# Antibody mutations against a Mesorhizobium Nudix hydrolase domain-containing protein

Target sequence: MLEAALVTDRSPSETLTHAGGVVYRSRDGSVEFLLVTARRQPGEWVLPKGHIEEGEQPDQAAVREVEEEAGVRTRVVRPLGDLELVVYGQPQRIAFFLMLAAGDGEDREGRRFGWFGLEEALSRITFAESRELIARAAGLLEKAR

Starting antibody Fv, numbered sequentially along each chain: VH: QVQLVQSGAEVKKPGESVKVSCKASGYTFTYHDLHWVRQAPGQGLEWMGWIVPLIGLTQYNEKFKGRVTITADKSTSTAYMELSSLRSEDTAVYYCARLSNLYGYWGQGTTVTVSS VL: DIQMTQSPSSLSASVGDRVTITCKASQNILNYLAWYQQKPGKAPKLLISSASKLQSGVPSRFSGSGSGTDFTLTISSLQPEDFATYFCQQNYSPPWTFGQGTKVEIK

All structures and binding effects here are computed predictions, not experimental results.

## Heavy-chain S100N

With heavy-chain S100N, computed binding goes up sharply. The CDR-H3 serine hydrogen-bonds to target E129, whereas asparagine bonds to E132 on the same helix. The longer amide may reach a better-placed partner, enough to outweigh heavy-chain D33 now sitting near the like-charged E132. This mutant becomes the parent sequence.

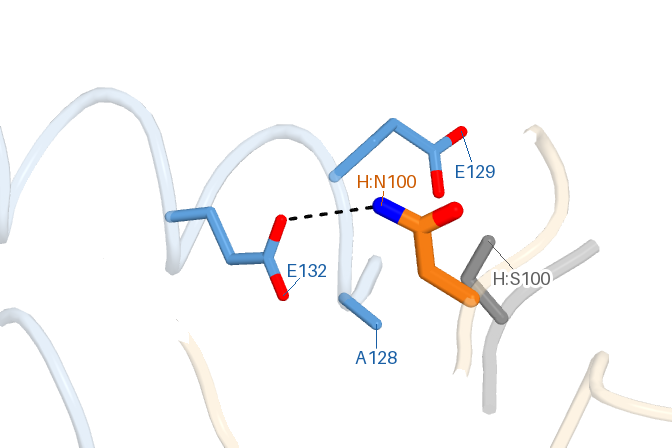
Heavy-chain S100N near target A128, E129 and E132, with the old side chain gray, the new one orange and target residues blue. Each close-up shows one of several predicted models, with close polar atoms joined by dashes; only those that persist from model to model count as bonds in the text.

## Heavy-chain T28L and L57K

Pairing heavy-chain T28L with L57K is computed to be very unfavorable, and the complex cannot be modelled reliably. In the parent sequence, T28 in CDR-H1 hydrogen-bonds to target E3, and L57 in CDR-H2 rests on target L122. Losing the hydroxyl or putting a charge against a leucine could each be responsible. Both mutations are dropped.

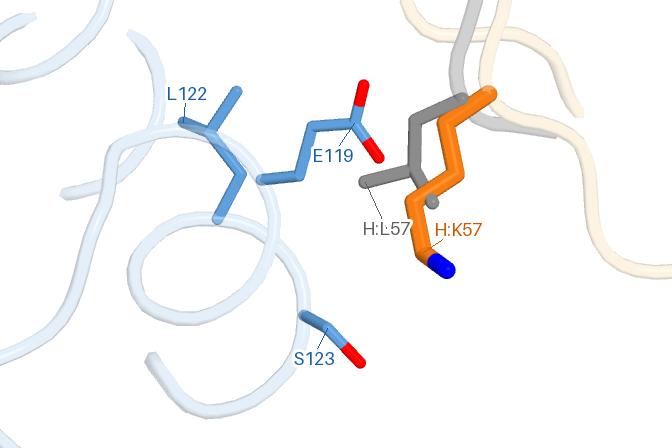
Heavy-chain L57K near target E119, L122 and S123.

## Heavy-chain V52T

Predicted affinity falls steeply with heavy-chain V52T, leaving no dependable binding geometry. This CDR-H2 valine only grazes target L122 and R131, so the contacts hardly explain so large an effect. Threonine has a similar shape, and its hydroxyl may be poorly tolerated in a nonpolar spot. Valine stays.

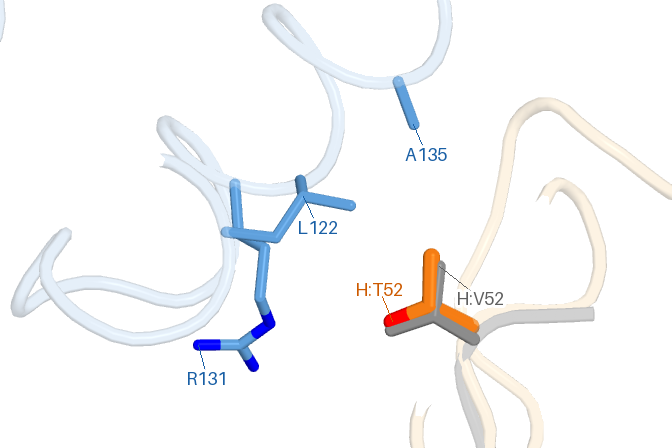
Heavy-chain V52T near target L122, R131 and A135.

## Light-chain N31E

The light-chain N31E mutant is expected to be a stronger binder. Where the CDR-L1 asparagine just brushes target V86, glutamate lies along V86 and V87, hydrogen-bonds to the Y88 backbone and forms a salt bridge with R40. A carboxylate seems well suited to this stretch of strand and loop.

Elsewhere, light-chain S50 meets target V86 and heavy-chain N100 meets A128, while heavy-chain I55 leaves L118. N31E joins the parent sequence.

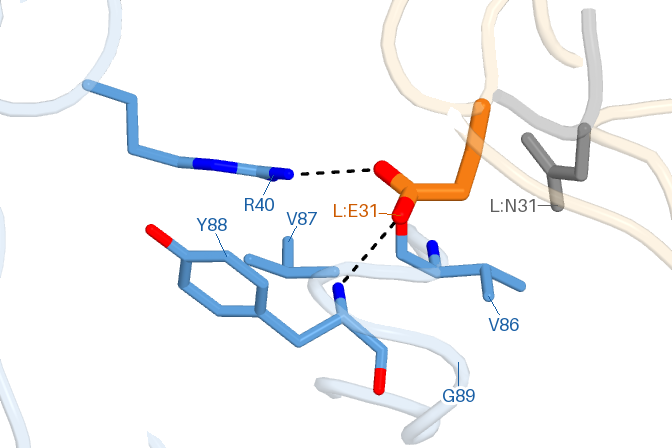
Light-chain N31E near target R40, V86, V87, Y88 and G89.

## Heavy-chain L102K and light-chain L30S

This mutant, heavy-chain L102K plus light-chain L30S, ranks far worse, and its position on the target is uncertain. Heavy-chain L102 in CDR-H3 makes light contact with target L83, E84, L85 and E129, while light-chain L30 in CDR-L1 leans on R40 and Q41. Lysine might have suited the nearby glutamates, but both mutations remove hydrophobic surface. Their effects cannot be separated, and neither is kept.

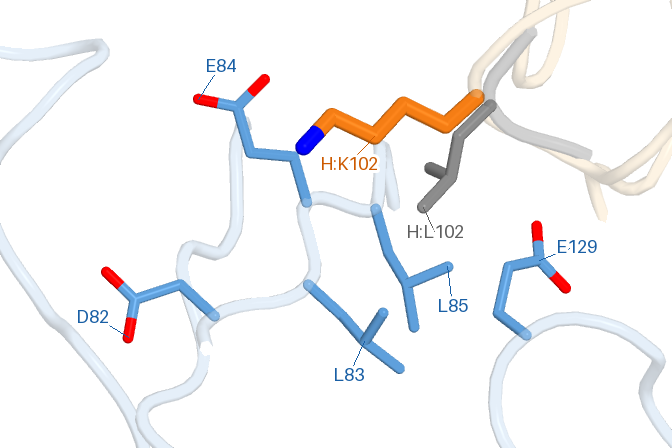
Heavy-chain L102K near target D82, L83, E84, L85 and E129.

## Light-chain Y32L and Y92T

Computed binding goes down drastically with light-chain Y32L and Y92T, and no credible complex emerges. Both tyrosines contact target F127. Y32 in CDR-L1 also hydrogen-bonds to target E129, and Y92 in CDR-L3 to Q41 and E44. The shorter replacements probably cannot combine that packing with long-range hydrogen bonding, though either could account for the loss. The parent sequence is unchanged.

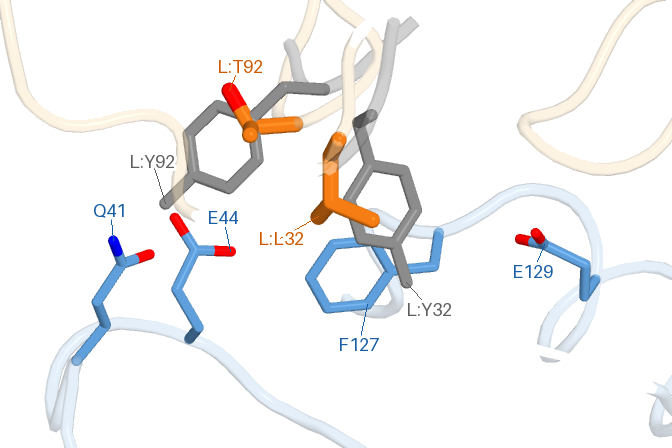
Light-chain Y32L and Y92T near target Q41, E44, F127 and E129.

## Heavy-chain D33G and L54F

Heavy-chain D33G together with L54F is expected to give a much weaker binder, with no trustworthy placement. D33 in CDR-H1 forms a salt bridge with target R131, which glycine cannot do. L54 in CDR-H2 sits against target A135, where phenylalanine may be too bulky. Either explanation is plausible, and both mutations are discarded.

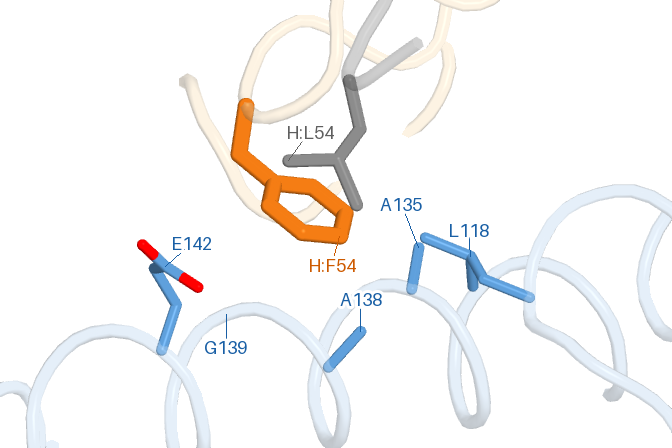
Heavy-chain L54F near target L118, A135, A138, G139 and E142.

## Heavy-chain Y31H

For heavy-chain Y31H, predicted affinity falls a long way. Both rings lie against target R136 from CDR-H1, so the contacts do not explain the drop. The larger tyrosine may simply cover the helix surface better, and it is retained.

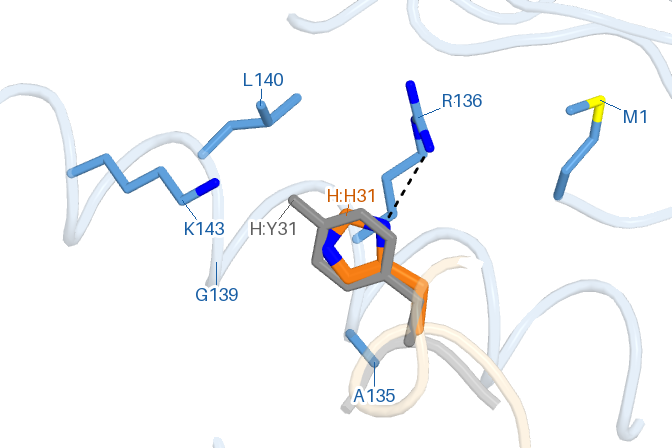
Heavy-chain Y31H near target M1, A135, R136, G139, L140 and K143.

## Light-chain E31D

Light-chain E31D leaves computed binding essentially level. Aspartate keeps the contacts with target V86 and V87 and the hydrogen bond to the Y88 backbone, but loses the R40 salt bridge. That suggests the bridge matters less than the backbone interaction. The parent sequence keeps glutamate.

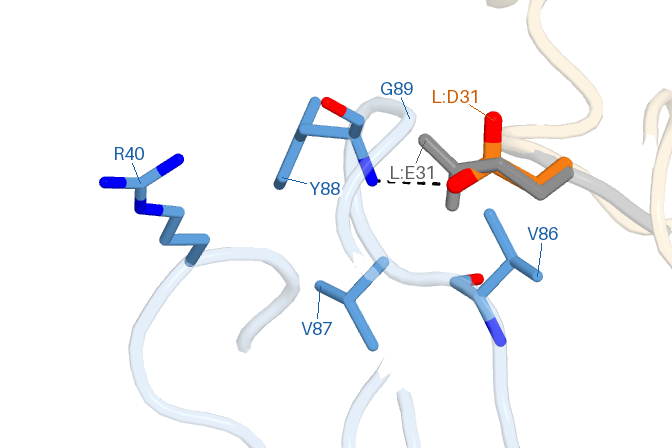
Light-chain E31D near target R40, V86, V87, Y88 and G89.

## Heavy-chain I55L

Heavy-chain I55L is computed to be strongly unfavorable, and the binding mode becomes uncertain. The CDR-H2 isoleucine nestles against target E119 and L122. Leucine has the same size and similar hydrophobicity, so isoleucine's beta branching may matter for the fit or the loop's shape. Isoleucine stays.

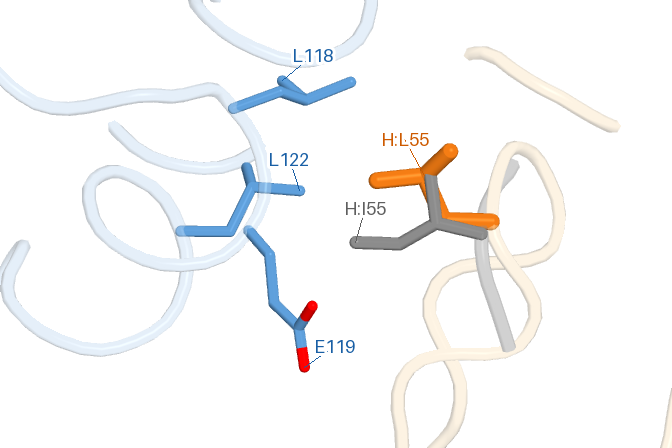
Heavy-chain I55L near target L118, E119 and L122.

## Heavy-chain D33E and light-chain Y32R

Predicted affinity rises when heavy-chain D33E is combined with light-chain Y32R. The longer heavy-chain E33 keeps the salt bridge to target R131 and a backbone hydrogen bond with E132, and adds contact with A128, although it remains close to E132's negative charge. Light-chain R32 still lies against target F127 and turns the hydrogen bond to E129 into a salt bridge.

On the heavy chain, Y31 also gains contact with target L140, V52 with R131 and N100 with E129. Both mutations match a neighboring charge, but neither can be credited alone. Both enter the parent sequence.

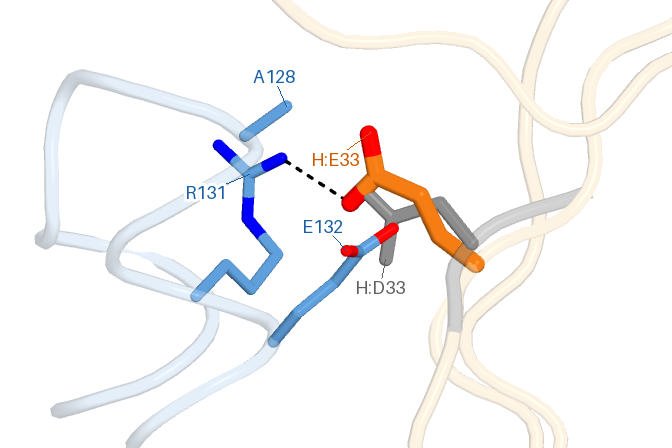
Heavy-chain D33E near target A128, R131 and E132.

## Light-chain R32L

The light-chain R32L mutant ranks much worse and has no well-defined place on the target. Leucine cannot replace arginine's salt bridge to target E129. Tyrosine and arginine both cover target F127 while offering E129 a polar partner, so this position appears to need both abilities. Arginine is kept.

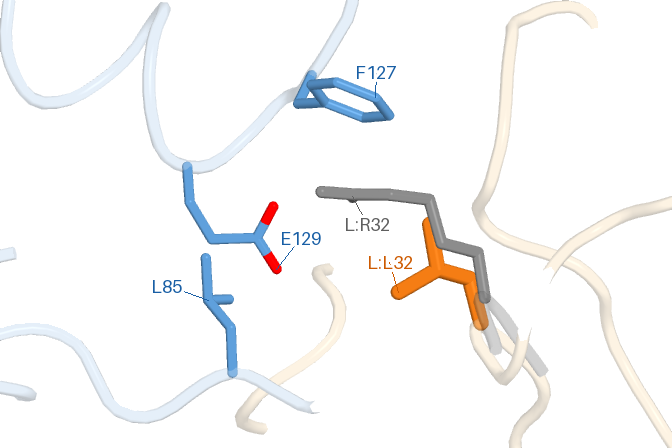
Light-chain R32L near target L85, F127 and E129.

## Heavy-chain L34I and V52L

Computed binding goes up with heavy-chain L34I and V52L. Position 34 in CDR-H1 has no persistent target contact before or after. At position 52, valine touches only target R131, while leucine also reaches L122 and A135. Heavy-chain Y31 loses its contact with target L140.

Better filling of a nonpolar space would fit both this result and the poor showing of threonine, but an indirect contribution from L34I cannot be excluded. The pair is carried into the parent sequence.

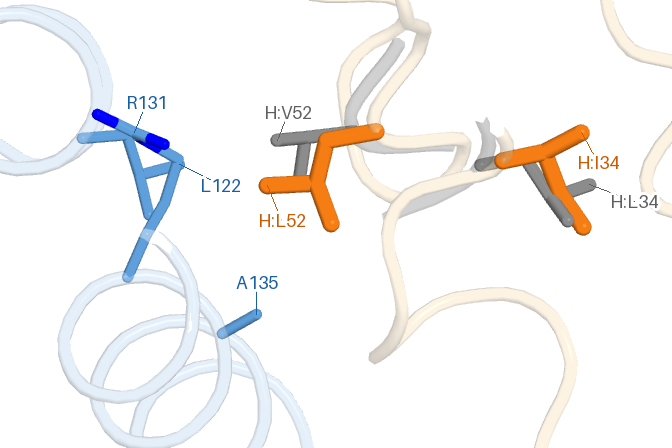
Heavy-chain V52L and L34I, shown with target L122, R131 and A135.

## Heavy-chain Y103T

Predicted affinity hardly moves with heavy-chain Y103T. This CDR-H3 position trades a hydrogen bond to target E132 for contact with A5, and heavy-chain L102 loses touch with target E129. The tyrosine's bond seems replaceable, perhaps because E132 has other partners. With no gain, the mutation is not adopted.

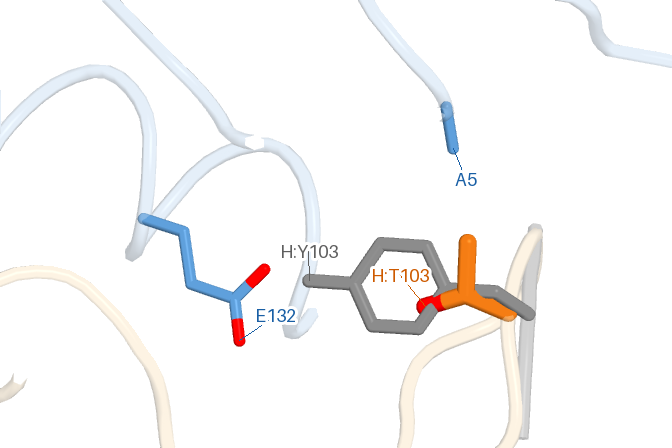
Heavy-chain Y103T near target A5 and E132.

## Light-chain E31N

Reverting light-chain E31N is computed to be unfavorable. In the current parent sequence, glutamate runs along target V86, V87 and Y88 and hydrogen-bonds to the backbone of Y88 and G89, with no R40 bridge. Asparagine keeps only V86. Heavy-chain T28 also loses its backbone hydrogen bond with target E3, and light-chain W96 its contact with A128.

Since the similarly sized aspartate was tolerated earlier, the carboxylate probably matters more than length. Glutamate stays.

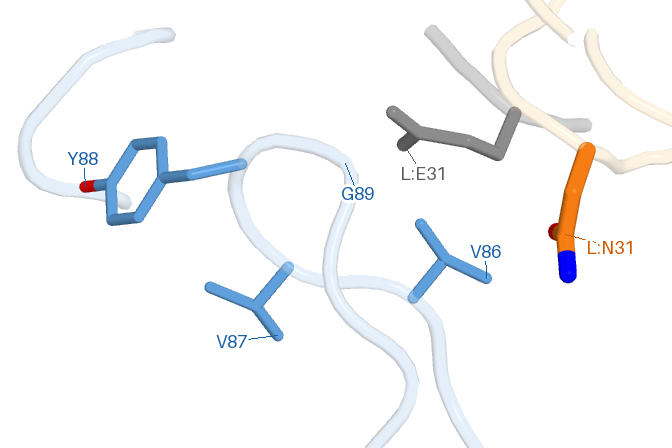
Light-chain E31N near target V86, V87, Y88 and G89.

## Heavy-chain H32F

Heavy-chain H32F ranks about level with the parent sequence. The CDR-H1 histidine touches target L6 and E132 and hydrogen-bonds to E132, whereas phenylalanine only rests against E132. Heavy-chain T28 loses its backbone bond with target E3. A ring here may be enough without the hydrogen bond, but histidine is retained.

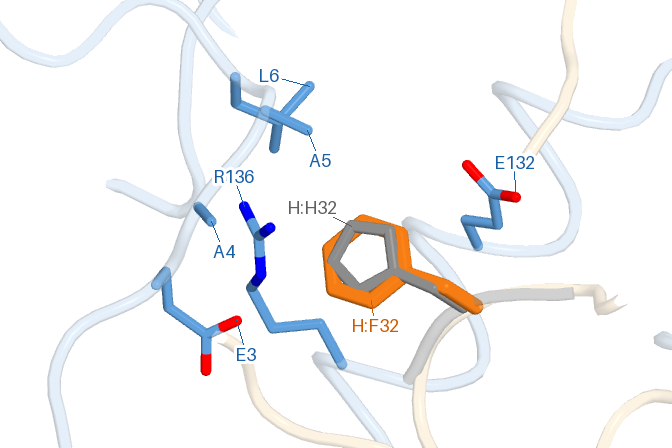
Heavy-chain H32F near target E3, A4, A5, L6, E132 and R136.

## The resulting design and what the target wants

The best design overall carries heavy-chain D33E, L34I, V52L and S100N with light-chain N31E and Y32R. It ranks far better than the starting antibody, and its interface is predicted with confidence.

Final sequence: VH: QVQLVQSGAEVKKPGESVKVSCKASGYTFTYHEIHWVRQAPGQGLEWMGWILPLIGLTQYNEKFKGRVTITADKSTSTAYMELSSLRSEDTAVYYCARLNNLYGYWGQGTTVTVSS VL: DIQMTQSPSSLSASVGDRVTITCKASQNILERLAWYQQKPGKAPKLLISSASKLQSGVPSRFSGSGSGTDFTLTISSLQPEDFATYFCQQNYSPPWTFGQGTKVEIK

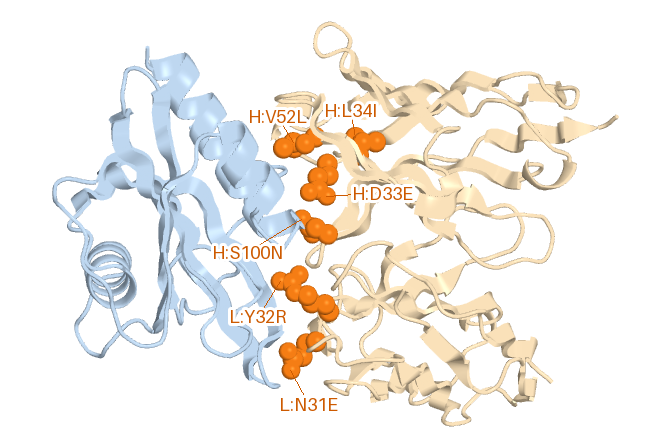
The whole final complex, with the target pale blue, the binder pale orange and side chains that differ from the start as orange spheres.

The predictions favor a polar core around the target's E129, R131 and E132. That means asparagine at heavy-chain 100 for E132, an acid at heavy-chain 33 for R131, and arginine or tyrosine at light-chain 32 to cover F127 and reach E129. An acid at light-chain 31 is favored for the target backbone around Y88.

Beside this core, the target's L122 and A135 appear to want closely fitted aliphatic residues, with leucine at heavy-chain 52 and isoleucine at 55, while R136 favors tyrosine at heavy-chain 31. Heavy-chain 32 and 103 are more forgiving, accepting phenylalanine and threonine respectively.

The mutations to avoid are heavy-chain Y31H, V52T and I55L, and leucine at light-chain 32 or asparagine at light-chain 31. Heavy-chain T28, L54, L57 and L102 and light-chain L30 and Y92 are sensible to preserve, although they are changed only in pairs, so their individual importance remains unresolved.